How can an antibody grip a surface where charged and amide side chains, which are costly to strip of water, lie among nonpolar ones that favor burial? That is the problem posed by this site on UPF0102 protein KDF58_08160 from Alphaproteobacteria, spread over helices, strands and loops.

Target sequence: MAKQSKKKAYKLGHYAEFFATLILRLKGYSIVARRYKTKVGEIDIIARKGALTIFCEVKARDDYSKAAYSLSQKQINRINRAAEYYMAHLKSGPDHNNFENNLYRCDMILIIPWRWPVHIKNAW

Starting antibody Fv: VH: EVQLVESGGGLVQPKGSLKLSCATSGFTFSEYAMHWVRQAPGKDLEWVARINTKIINYATYYAASVKDRITISRDDSQSMLYLEMNSLRSEDTAMYYCVRTLLPGFSSGLAFWGQGTTLTVSS VL: EIQMTQTTSSLSASLGDRVTISCRASQDIYNFLNWYQQQPDGAVKLLIYYASNLRSGVPSRFSGSGSGTDYSLTITNLEQEDIATYFCQQNYNYPLTFGGGTKLEIK

H: and L: mark heavy- and light-chain residues, numbered sequentially along each chain, and unprefixed residues belong to the target. All structures and outcomes come from computation, with nothing measured at the bench. Each step mutates the best design so far and is compared with it.

What does L:Y92F do in CDR-L3?

Prediction: The variant ranks lower. The tyrosine lies against V40 and R81 while its backbone hydrogen-bonds to N77 and R81. Phenylalanine retains both ring and backbone, yet the model cannot place this variant reliably. The hydroxyl may matter, though these contacts do not show why.

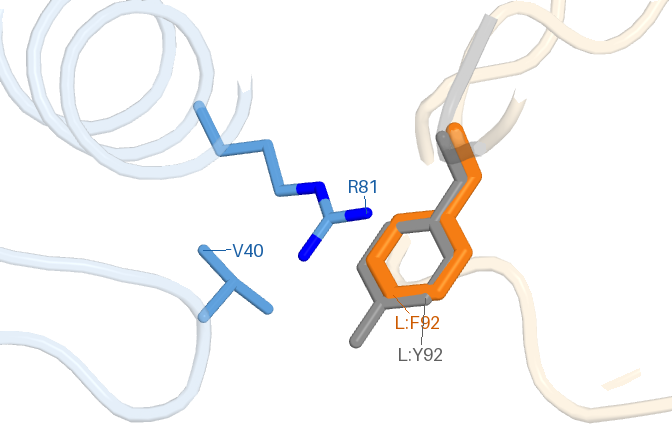
L:Y92F near V40 and R81, with the old side chain gray, the new one orange and target residues blue. Here and below, any dashes link polar atoms that lie close in one sampled model; the description keeps to bonds found in a majority of the models.

How does H:G105N fare in CDR-H3?

Prediction: The effect is about neutral. Asparagine preserves the backbone hydrogen bond to N80, rests against W124 and bonds to its backbone. Elsewhere, new contacts with Y104, N122 and W124 accompany the loss of I120 packing and light-chain bonds to N77. Gains and losses may cancel, and glycine stays.

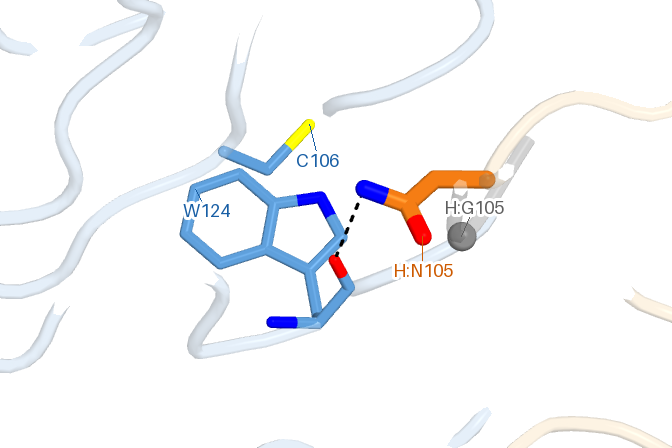
H:G105N beside C106 and W124.

What follows from L:Y92G?

Prediction: It comes out far behind, with no dependable pose. Glycine leaves nothing to cover V40 and R81, and its flexibility may loosen the backbone that bonds to N77 and R81.

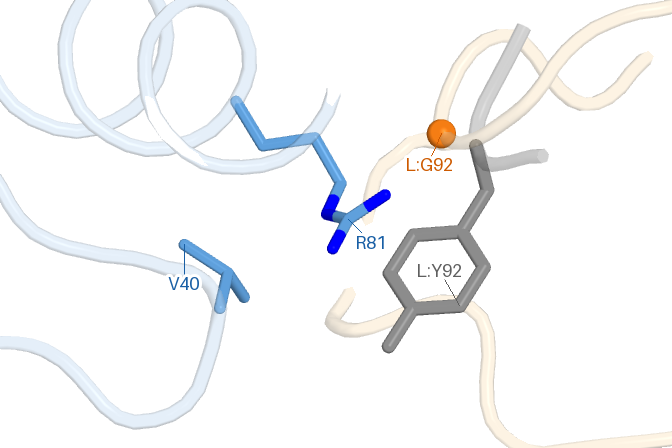
L:Y92G with V40 and R81.

What is the effect of L:Y49N, in the framework?

Prediction: The ranking hardly moves. Tyrosine leans on F99 and hydrogen-bonds to its backbone, whereas asparagine makes no consistent contact, and H:L102 also leaves E100. These interactions appear dispensable, but removing them gains nothing, so tyrosine remains.

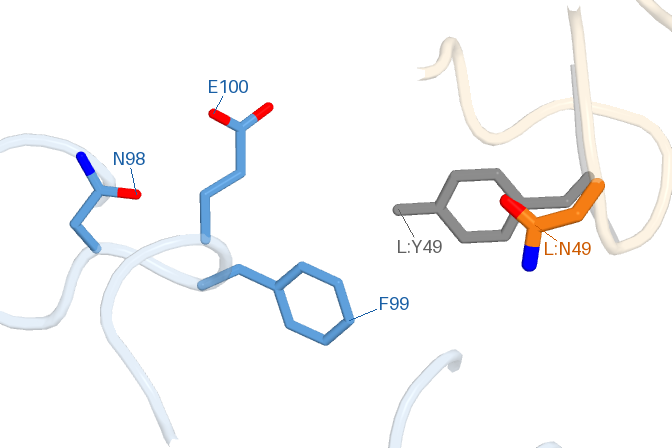
L:Y49N near N98, F99 and E100.

Where does L:Y50I, in CDR-L2, leave the design?

Prediction: It ranks far lower, and its placement is uncertain. Tyrosine sits against A88 and F99. Isoleucine is nonpolar but shorter and branched, so it probably cannot replace a flat ring spanning them.

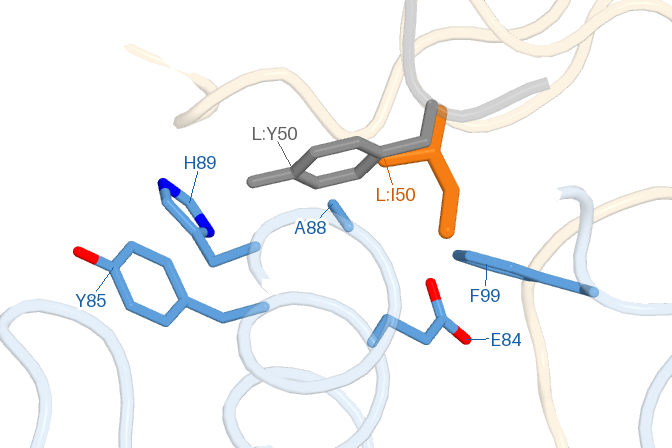
L:Y50I laid onto the earlier pose, near E84, Y85, A88, H89 and F99.

What happens with H:R50N in CDR-H2?

Prediction: The mutation is strongly deleterious, leaving no trustworthy pose. Arginine only grazes Q73, so its contacts do not explain the size of the loss. It might support the neighboring antibody loops.

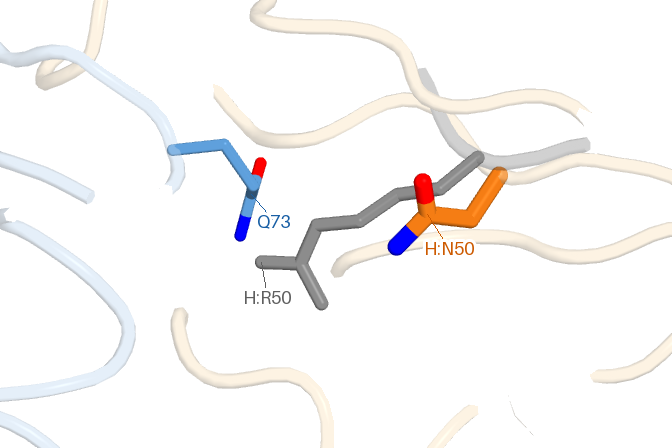
H:R50N laid onto the earlier pose, beside Q73.

How does L:N53Y compare, in CDR-L2?

Prediction: It comes out ahead. Asparagine scarcely reaches N97 and F99, while tyrosine packs against both and against A88, whose backbone it hydrogen-bonds. H:I56 also picks up L71 and I76. A longer ring with a polar tip seems to suit a nonpolar patch edged by accessible backbone. L:N53Y is carried forward.

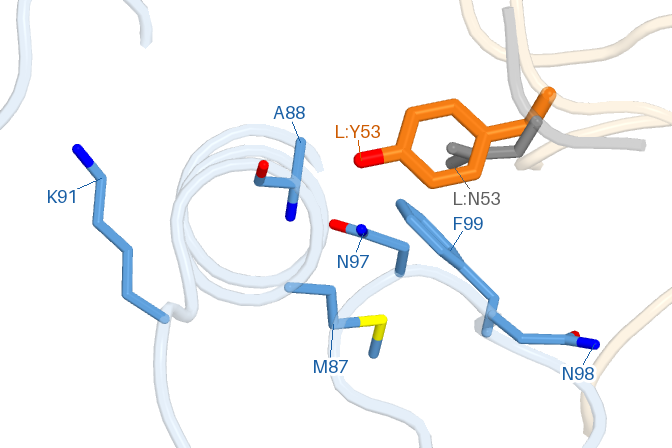
L:N53Y among M87, A88, N97 and F99.

What does L:N93Y bring to CDR-L3?

Prediction: The effect is strongly negative, and no pose is convincing. The small amide hydrogen-bonds to R81 in the best design so far. A bulky ring probably forfeits that geometry and crowds the helix.

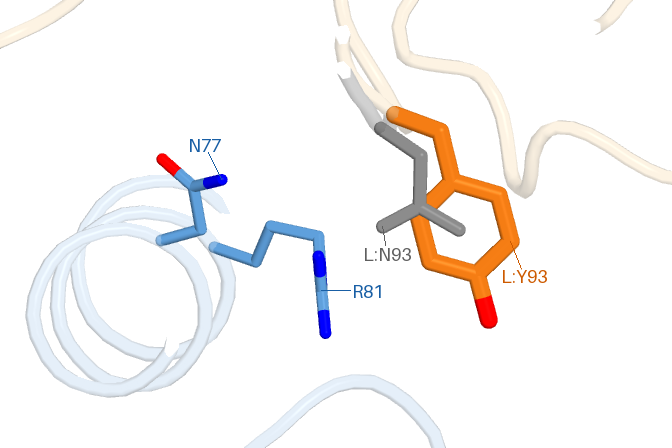
L:N93Y facing N77 and R81.

And L:Y94L, next along the loop?

Prediction: It is expected to destabilize the complex greatly. Tyrosine lies against Q73 and N77, but the leucine variant has no reliable placement. A broad ring may cover these amides better than a shorter aliphatic group.

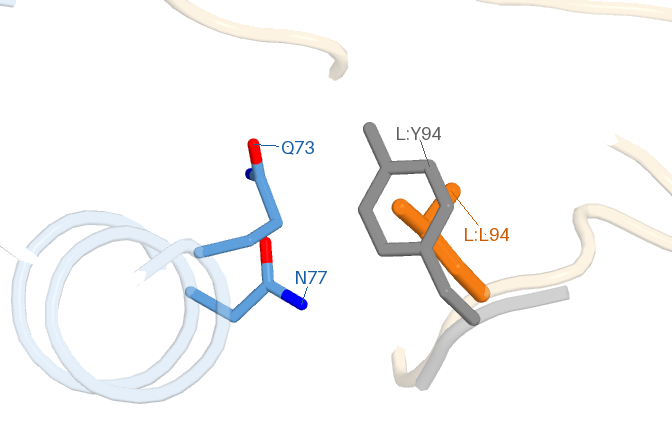
L:Y94L alongside Q73 and N77.

How does L:Y92H perform?

Prediction: It ranks far lower, again without a credible pose. Histidine offers a smaller, more polar ring to V40 and R81. Since phenylalanine costs less than histidine or glycine, ring size and nonpolar surface appear important, with tyrosine preferred to them all.

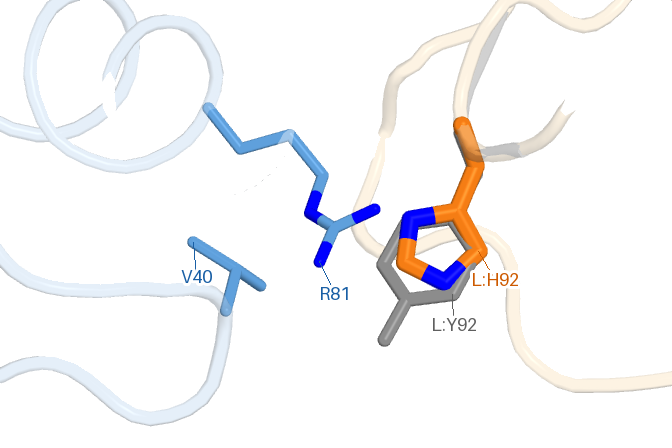
L:Y92H laid onto the earlier pose, with V40 and R81.

What comes of H:N57S in CDR-H2?

Prediction: The result is essentially unchanged. Asparagine rests on K66, serine merely brushes it, and H:I56 loses I76. These contacts seem to contribute little, and the mutation is not kept.

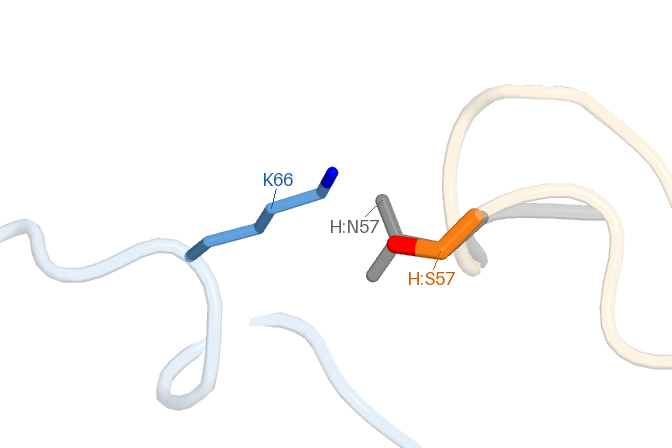
H:N57S next to K66.

What about L:Y30Q in CDR-L1?

Prediction: It falls far behind, and the pose becomes uncertain. Tyrosine covers K39 and V40 on a target loop. Flexible, polar glutamine is probably a poor partner for valine and the hydrocarbon stem of lysine.

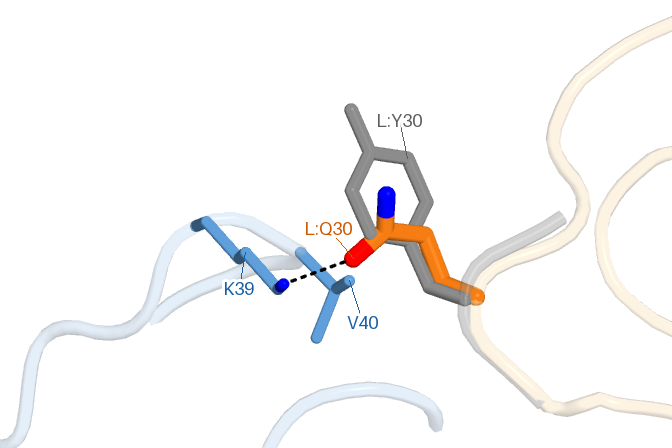
L:Y30Q near K39 and V40.

How does the design respond to H:F106P in CDR-H3?

Prediction: The mutation is highly deleterious, with no dependable pose. Phenylalanine nestles among F55, N80, A83, E84, M87 and C106, a largely nonpolar pocket between helix and strands. Proline would likely leave it unfilled and could bend the loop.

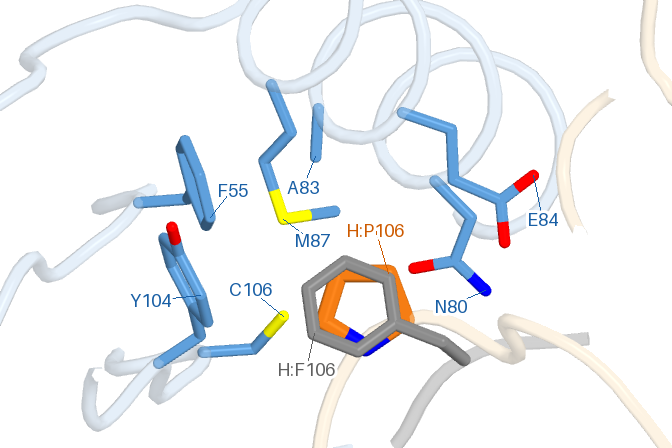
H:F106P among F55, N80, A83, E84, M87 and C106.

What does H:S108F do in the same loop?

Prediction: The effect is negative. Like serine, phenylalanine touches E84 and bonds to it through the binder backbone, and it also reaches M87 and F99. However, H:L103 loses F99, H:I56 loses I76 and H:N57 loses K66. The ring may compete for surface that H:L103 already serves.

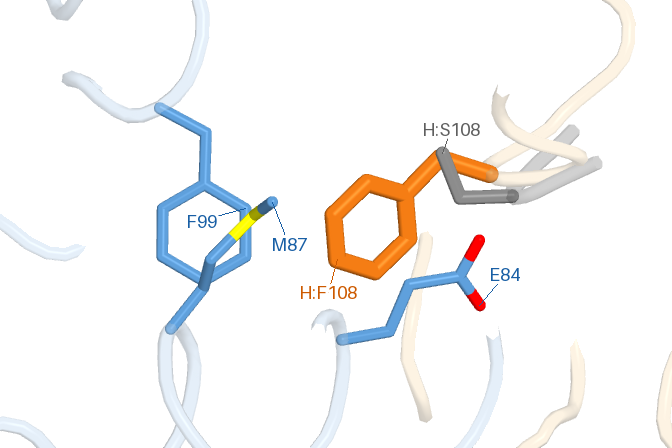
H:S108F with E84, M87 and F99.

How does H:S108Y turn out?

Prediction: It also ranks lower. Tyrosine makes the same contacts as phenylalanine and adds a hydrogen bond to the E84 backbone. H:L103 again loses F99, while contacts with K66 and L71 disappear. Both results suggest that bulk here disturbs the fit, so serine stays.

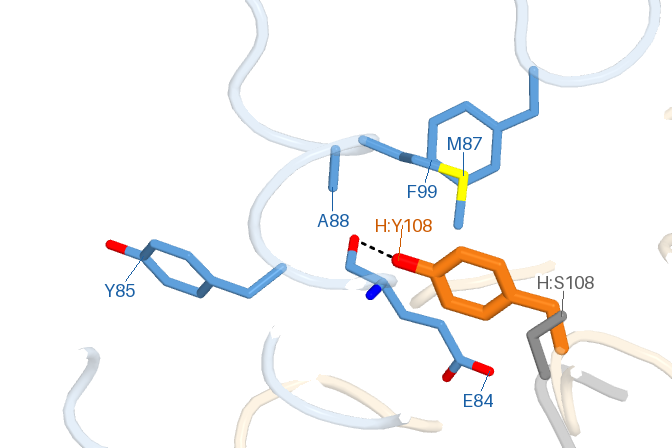
H:S108Y near E84, Y85, M87, A88 and F99.

What is the result of H:I55M in CDR-H2?

Prediction: It is roughly neutral. Methionine meets I120 and A123 just as isoleucine does, while H:N57 shifts from K66 to Y69. A longer, flexible nonpolar chain apparently adds little and is not retained.

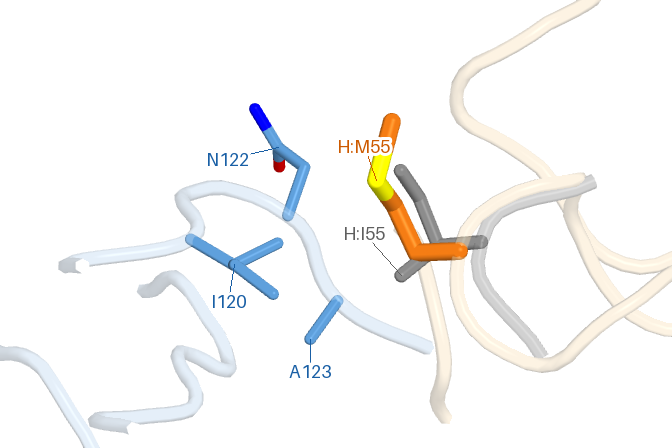
H:I55M beside I120, N122 and A123.

What does H:I55P do at that position?

Prediction: It ranks far higher and is kept. Proline still packs against I120 and A123, but its neighbors change. H:T53 gains hydrogen bonds to the backbone of N122 and W124, and H:E31 meets N122. Meanwhile, H:R50 loses a bond to Q73 present in the preceding design, and H:I56 leaves L71 and I76. Unlike isoleucine or methionine, proline restricts the backbone, which may set the loop against the target's C-terminal residues.

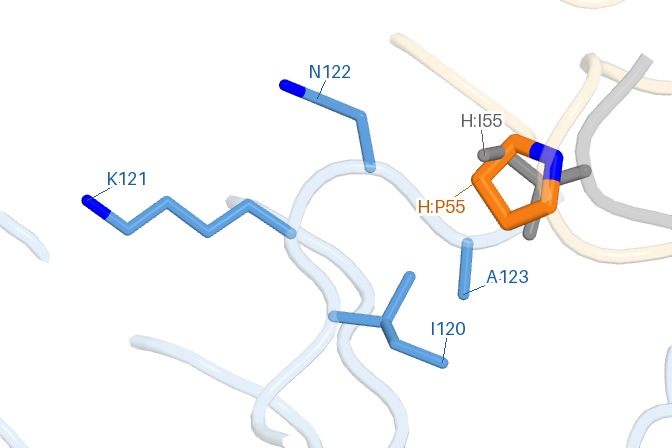
H:I55P with I120, K121, N122 and A123.

The best design overall is L:N53Y + H:I55P. It ranks far above the start, and its interface is predicted with confidence.

Final sequence: VH: EVQLVESGGGLVQPKGSLKLSCATSGFTFSEYAMHWVRQAPGKDLEWVARINTKPINYATYYAASVKDRITISRDDSQSMLYLEMNSLRSEDTAMYYCVRTLLPGFSSGLAFWGQGTTLTVSS VL: EIQMTQTTSSLSASLGDRVTISCRASQDIYNFLNWYQQQPDGAVKLLIYYASYLRSGVPSRFSGSGSGTDYSLTITNLEQEDIATYFCQQNYNYPLTFGGGTKLEIK

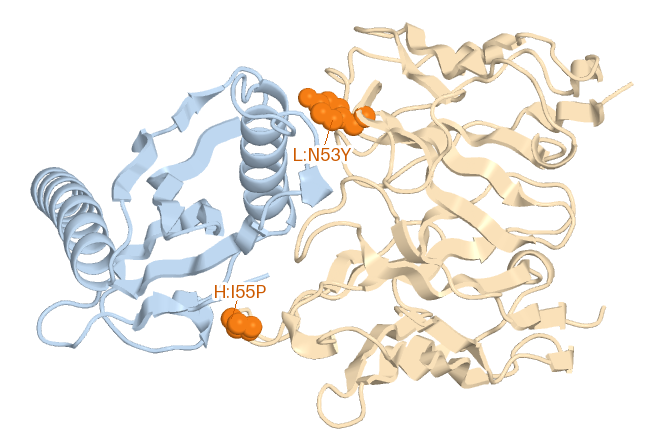
The final complex, with the target pale blue, the binder pale orange and side chains that differ from the start as orange spheres.

For this target, the predictions favor a large nonpolar ring at H:106, filling the pocket around F55, A83, M87 and C106. They favor tyrosines at L:30 and L:92 over K39, V40 and R81, at L:94 against Q73 and N77, and at L:50 and L:53 over A88 and F99. A small amide at L:93 suits N77 and R81, and arginine is preferred to asparagine at H:50 for reasons that remain unclear. Proline at H:55 supplies nonpolar contact with I120 and A123 and appears to help H:T53 bond to the target's terminal backbone.

The substitutions tried at L:49, H:57 and H:105 are tolerated without benefit. The predictions argue against shrinking the aromatics at H:106, L:30, L:50, L:92 and L:94, and against placing rings at L:93 or H:108, where added bulk seems to cost more than it gains.